The target was a VOC family protein from Streptomyces.

Target sequence: MTLLKTYARLWTDDLDRTLPLLEELTGEQPHLRLAFEEIALAAIGDFLVIAGPAEERARYGHASATVVVDDLAALQATLRSAGATITTPETGGPTGRYLYARHVGGAEIEYVEWTPDLVRRIIRP

Starting binder sequence: SRRRGPPIDPRKLAIAKSALAELIAFVSKHAKGGAPTRPFKVFADTLESEKSDDDQKEVAIELFASLLSYYIKNKPQKFRDWARKQRARLQ

All structures and binding effects described here were predicted by computation, not measured in a laboratory.

## Trial 1: Tyr70 to Gln

Mutating Tyr70 to Gln, in the binder's third helix, gave a predicted loss against the reference (the best design so far, initially the starting binder). Neither design was placed reliably on the target, so contacts could not explain the loss.

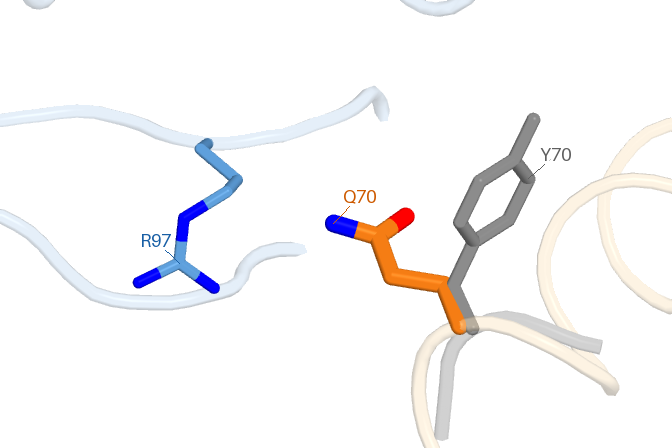
Tyr70 to Gln near target Arg97, with the old binder overlaid on the new pose, the old side chain in gray, the new one in orange and the target residue in blue. In every panel, a dashed line is a polar contact in that particular model; the description keeps to bonds found in a majority of the models.

## Trial 2: Glu58 to Tyr

Glu58 to Tyr, also in helix 3, was inferior by the score. An aromatic ring replaced a negative charge, but the binder's position remained too uncertain to interpret the change.

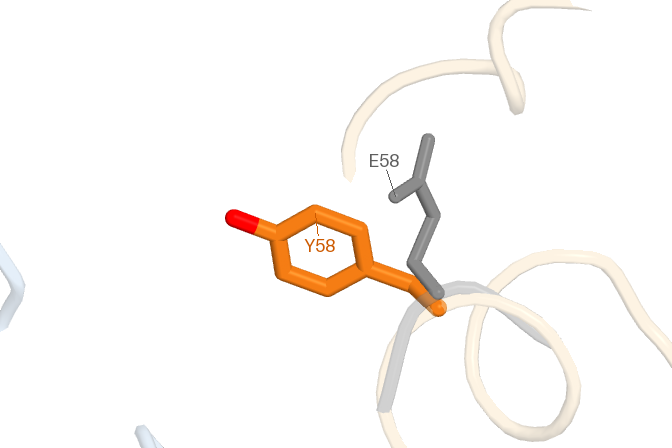
Glu58 to Tyr, with the old binder overlaid on the new pose and no target residue close enough to draw.

## Trial 3: Pro39 to Gln

In binder helix 2, Pro39 to Gln came out behind in the prediction. Exchanging the rigid ring for a flexible amide side chain still produced no dependable binding geometry.

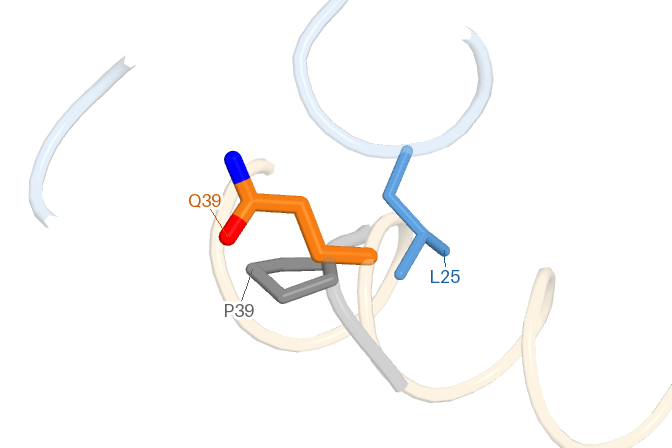
Pro39 to Gln near target Leu25, with the old binder overlaid on the new pose.

## Trial 4: Tyr70 to His

Tyr70 to His, which put a smaller, more polar ring in helix 3, brought a predicted loss. The modelled complex was again too uncertain to show why, and the starting binder remained the reference.

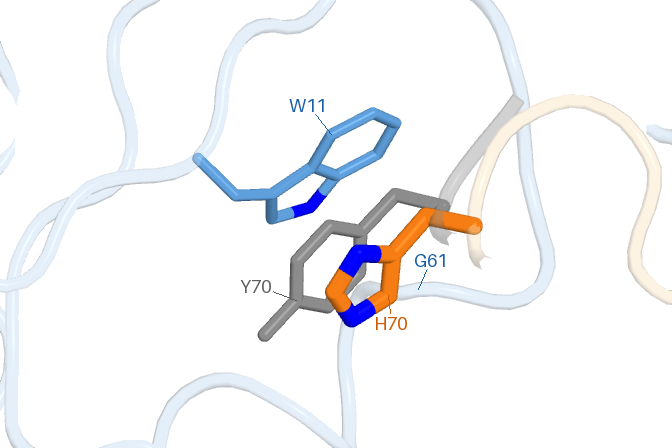
Tyr70 to His near target Trp11 and Gly61, with the old binder overlaid on the new pose.

## Trial 5: Glu62 to Ile

Glu62 to Ile, in helix 3, came out ahead in the prediction and became the reference. The binder now adopted a credible pose, with Ile62 resting against target Asp117 and Leu118. A glutamate there would have put negative charge beside an acidic residue and a hydrophobic one. Isoleucine probably relieved that mismatch while supplying a nonpolar surface for the leucine.

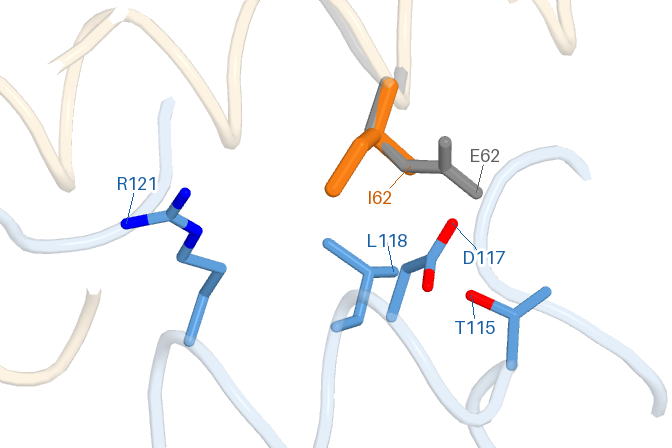
Glu62 to Ile, with target Thr115, Asp117, Leu118 and Arg121.

## Trial 6: Pro39 to Glu

Pro39 to Glu, in helix 2, was superior by the score and was carried forward. Like the proline, the glutamate lay against target Ala35 and Phe36, but it added a hydrogen bond to the backbone of target Glu37. A proline side chain cannot form such a bond, and gaining it may have outweighed the loss of contact between binder Val59 and target Arg121.

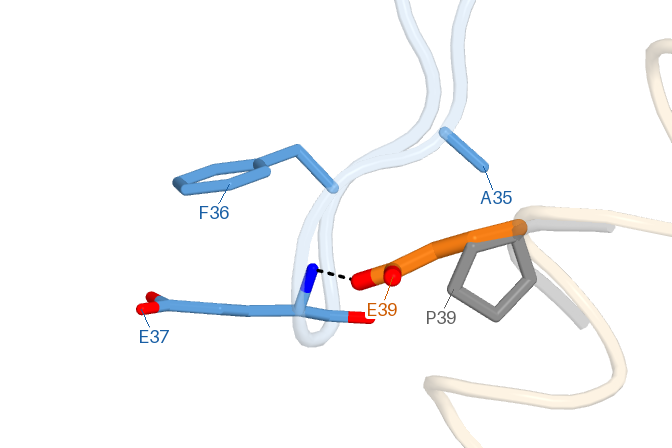
Pro39 to Glu, with target Ala35, Phe36 and Glu37.

## Trial 7: Ser66 to Asn

Ser66 to Asn, in helix 3, produced a large predicted gain and entered the reference. The serine had formed a hydrogen bond to the backbone of target Pro94. Asparagine kept that bond, settled against the proline and also hydrogen-bonded to target Thr115. Its longer side chain, which carries both a donor and an acceptor, appeared well suited to bridging these loop residues.

Elsewhere, binder Ile62 gained contact with target Arg121. The gain came despite the loss of a hydrogen bond from the binder's Pro6 backbone to that arginine, and of a salt bridge between binder Arg38 and target Glu38.

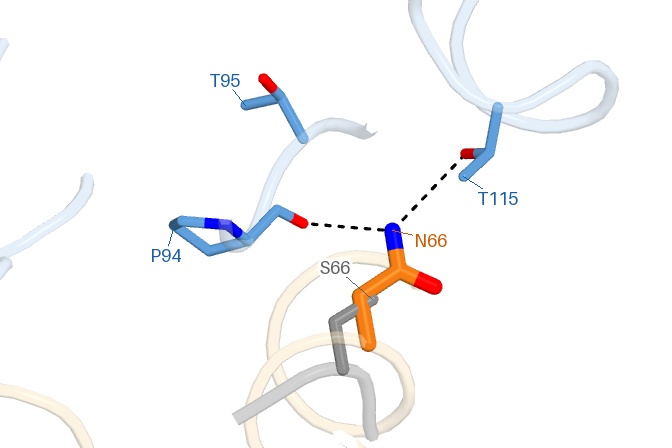
Ser66 to Asn, with target Pro94, Thr95 and Thr115.

## Trial 8: Trp82 to Ala

In helix 4, Trp82 to Ala came out ahead in the prediction and was kept. Neither residue touched the target consistently, so the effect was presumably indirect. Binder Arg38 regained its salt bridge with target Glu38, binder Ala35 met target Glu37, and binder Val42 met target Leu34, while binder Val59 lost contact with target Leu32. Removing the bulky ring may have let helix 2 sit better, although the contacts did not show how.

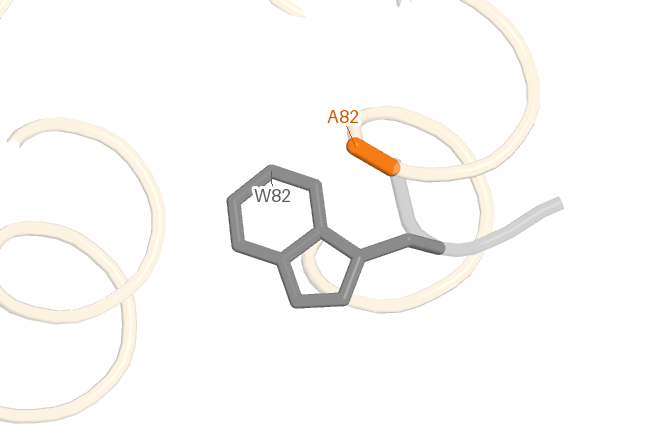
Trp82 to Ala, with the old binder overlaid on the new pose and no target residue close enough to draw.

## Trial 9: Tyr70 to Glu

Tyr70 to Glu was inferior by the score and was not kept. The tyrosine in helix 3 had leaned on target Phe36, whereas the glutamate lay against target Gly92. Binder Leu63 and Asn66 gained contacts with target Thr95 and Thr115, respectively, but other binder contacts with target Leu32, Arg33 and Glu37 disappeared. A charged side chain was probably a poor substitute for an aromatic ring beside the phenylalanine.

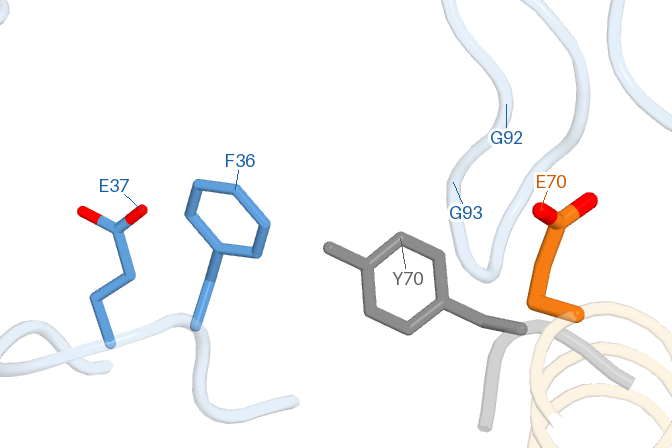
Tyr70 to Glu, with target Phe36, Glu37, Gly92 and Gly93.

## Trial 10: Phe43 to His

Phe43 to His, in helix 2, yielded a predicted gain and became the reference. Both rings contacted target Leu34, so the contact changes lay elsewhere. Binder Val59 recovered its contact with target Leu32, and binder Leu63 reached target Leu34. Against this, binder Val42 lost target Ala35, and binder Lys73 came near target Arg97, another positive charge. The smaller ring may have allowed helix 3 to fit more closely against the target's strand leucines.

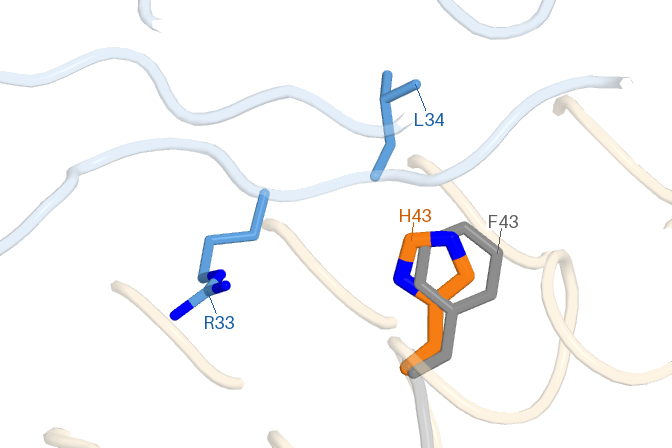
Phe43 to His, with target Arg33 and Leu34.

## Trial 11: Glu39 to Pro

Glu39 to Pro restored the starting residue in helix 2 and came out behind in the prediction. Proline still touched target Ala35, but lost target Phe36 and the hydrogen bond to the backbone of target Glu37. Binder Arg38 bonded to that backbone instead and gave up its salt bridge with target Glu38, while several nearby contacts rearranged. The result agreed with trial 6, and the glutamate was retained.

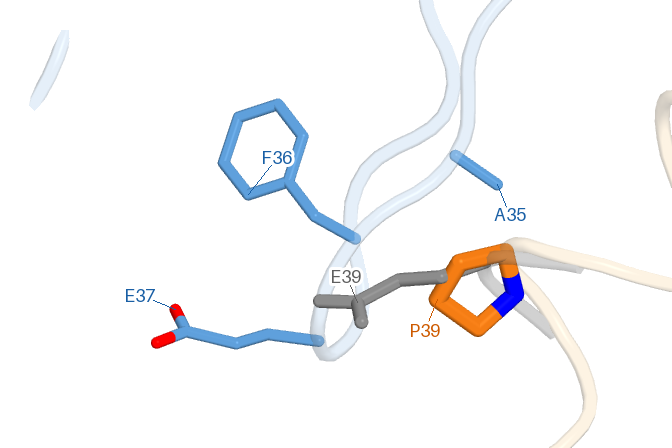
Glu39 to Pro, with target Ala35, Phe36 and Glu37.

## Trial 12: Glu58 to Trp

Glu58 to Trp, in helix 3, was about level with the reference by the score and was not adopted. The glutamate had lain along target Arg121 and formed a salt bridge with it. Tryptophan kept the contact without the charge pairing, and binder Pro6 also met the arginine. These contacts may have offset the lost bridge in this background, although tyrosine at the same position had fared worse in the starting binder.

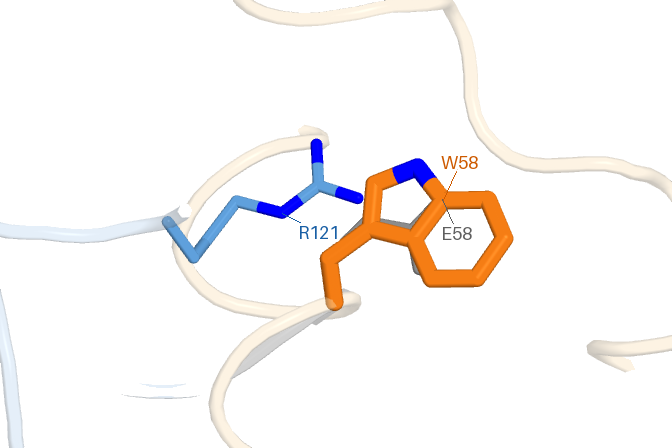
Glu58 to Trp, with target Arg121.

## Trial 13: Glu58 to Asp

Glu58 to Asp left the prediction essentially unchanged, and the reference stood. The shorter acid preserved both the close contact and the salt bridge with target Arg121, suggesting some tolerance for side-chain length. A new hydrogen bond between binder Gln56 and target Gln29 brought no evident advantage.

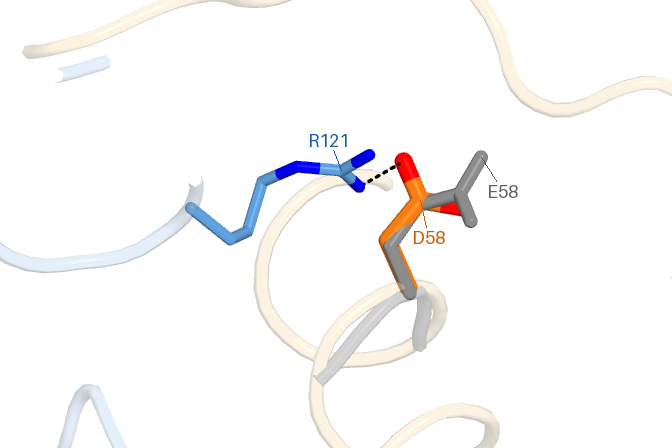
Glu58 to Asp, with target Arg121.

## Trial 14: Lys51 to Ser

Lys51 to Ser, in a binder loop, gave neither a clear predicted gain nor a loss and was not kept. Both residues only grazed target Gln29, consistent with a peripheral position that contributed little.

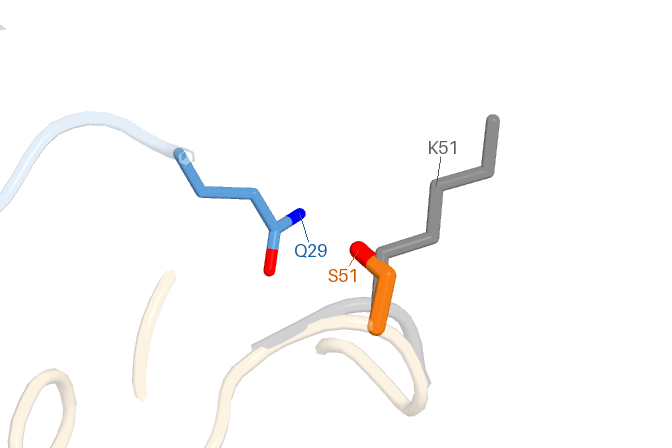
Lys51 to Ser, with target Gln29.

## Trial 15: Tyr70 to Gly

Tyr70 to Gly came out far behind in the prediction. The tyrosine had contacted target Phe36 and Gly92, whereas glycine made no lasting contact, and the binder shifted on the target. Binder Glu39 lost its hydrogen bond to the target Glu37 backbone, binder Asn66 lost its bond to target Thr115, and binder Leu67 parted from target Phe36. The ring therefore seemed to help hold the wider interface in place. Glycine's flexibility may also have destabilized helix 3.

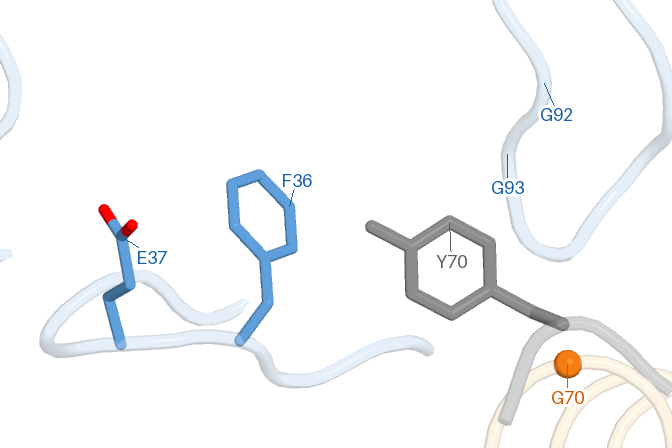
Tyr70 to Gly, with target Phe36, Glu37, Gly92 and Gly93.

## Trial 16: Asp53 to Arg

The loop mutation Asp53 to Arg roughly tied with the reference and was not carried forward. The aspartate had no persistent partner, while the arginine hydrogen-bonded to target Gln29, as did binder Gln56. Meanwhile, binder Val59 lost contact with target Leu32. These changes may have cancelled, or the new bonds may have been worth little in competition with water.

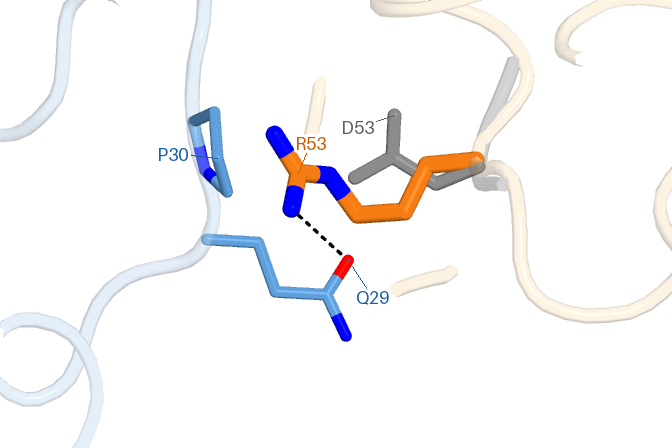
Asp53 to Arg, with target Gln29 and Pro30.

## Trial 17: Val42 to Met

Val42 to Met, in helix 2, made no appreciable difference to the score, so valine stayed. Methionine maintained the contacts with target Arg33 and Leu34 and extended to target Ala35. The cost of ordering a longer, more flexible side chain may have balanced the added contact.

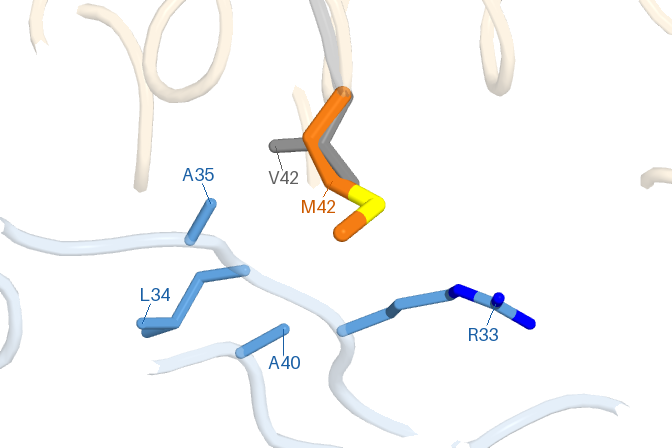
Val42 to Met, with target Arg33, Leu34, Ala35 and Ala40.

## Trial 18: Val59 to Leu

In helix 3, Val59 to Leu resulted in a predicted loss. Valine had fitted among target Leu32, Arg121 and Ile122, and leucine kept the latter two but lost Leu32. Binder Leu67 also left target Phe36, although binder Tyr70 gained target Gly93. Because both side chains are hydrophobic, shape was the likelier cause, with the compact valine apparently seating the helix better.

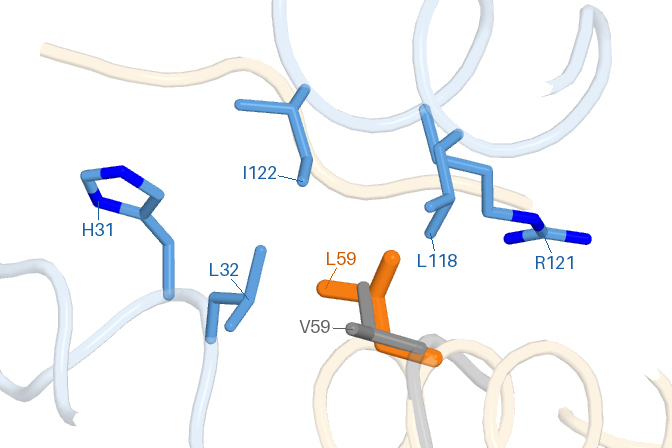
Val59 to Leu, with target His31, Leu32, Leu118, Arg121 and Ile122.

## Trial 19: Glu39 to Val

Glu39 to Val, in helix 2, was inferior to the reference by the score. Valine only brushed target Ala35, missed target Phe36 and could not replace the side-chain hydrogen bond to the target Glu37 backbone. Binder Leu67 and Tyr70 also lost target Phe36, and binder Leu63 lost target Leu32. The glutamate's reach and polar tip thus appeared to support the contacts of helix 3 as well as its own.

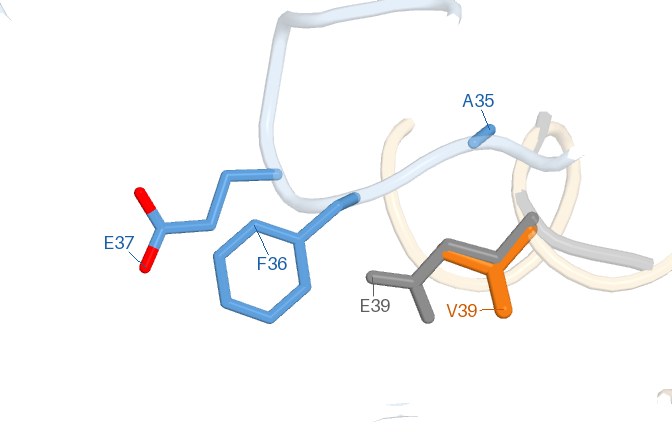
Glu39 to Val, with target Ala35, Phe36 and Glu37.

## Final design

The best design was the reference established in trial 10, which combined Glu62 to Ile, Pro39 to Glu, Ser66 to Asn, Trp82 to Ala and Phe43 to His. It came out far ahead of the starting binder in the prediction, and its interface was modelled with confidence.

Final binder sequence: SRRRGPPIDPRKLAIAKSALAELIAFVSKHAKGGAPTREFKVHADTLESEKSDDDQKEVAIILFANLLSYYIKNKPQKFRDAARKQRARLQ

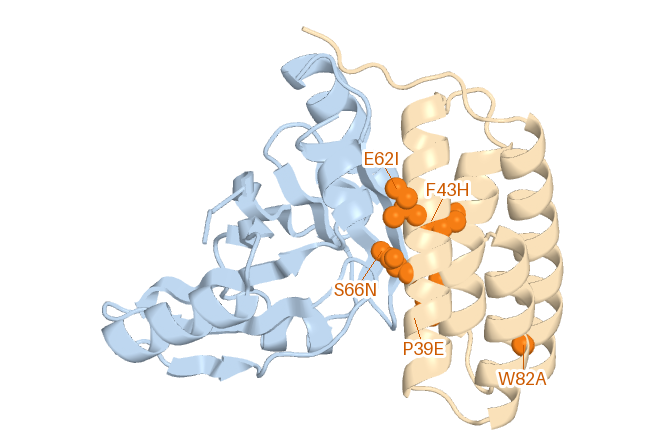
The whole final complex, with the target in pale blue, the binder in pale orange and the side chains that differ from the start as orange spheres.

## What the predictions favored

The predictions favored a hydrophobic center on binder helix 3. Val59, Ile62 and Leu63 together covered target Leu32, Leu34, Leu118 and Ile122, while binder Leu67 and Tyr70 met target Phe36. Position 62 did better with a nonpolar side chain than an acid, position 59 with valine than leucine, and position 70 with tyrosine than any replacement tried. On helix 2, histidine was preferred to phenylalanine at position 43, and position 42 accepted valine or methionine. Away from the interface, alanine was preferred to tryptophan at position 82.

Around that center, the predictions favored polar side chains able to reach the target's loops. Binder Asn66 bridged the target Pro94 backbone and Thr115, and binder Glu39 bonded to the target Glu37 backbone. Salt bridges joined binder Arg38 to target Glu38 and binder Asp55 and Glu58 to target Arg121, although the one from position 58 was replaceable. Extra hydrogen bonds to target Gln29 offered no net predicted benefit. The binder choices to avoid were glutamate at position 62, proline or valine at 39, leucine at 59 and, above all, glycine in place of the tyrosine at 70.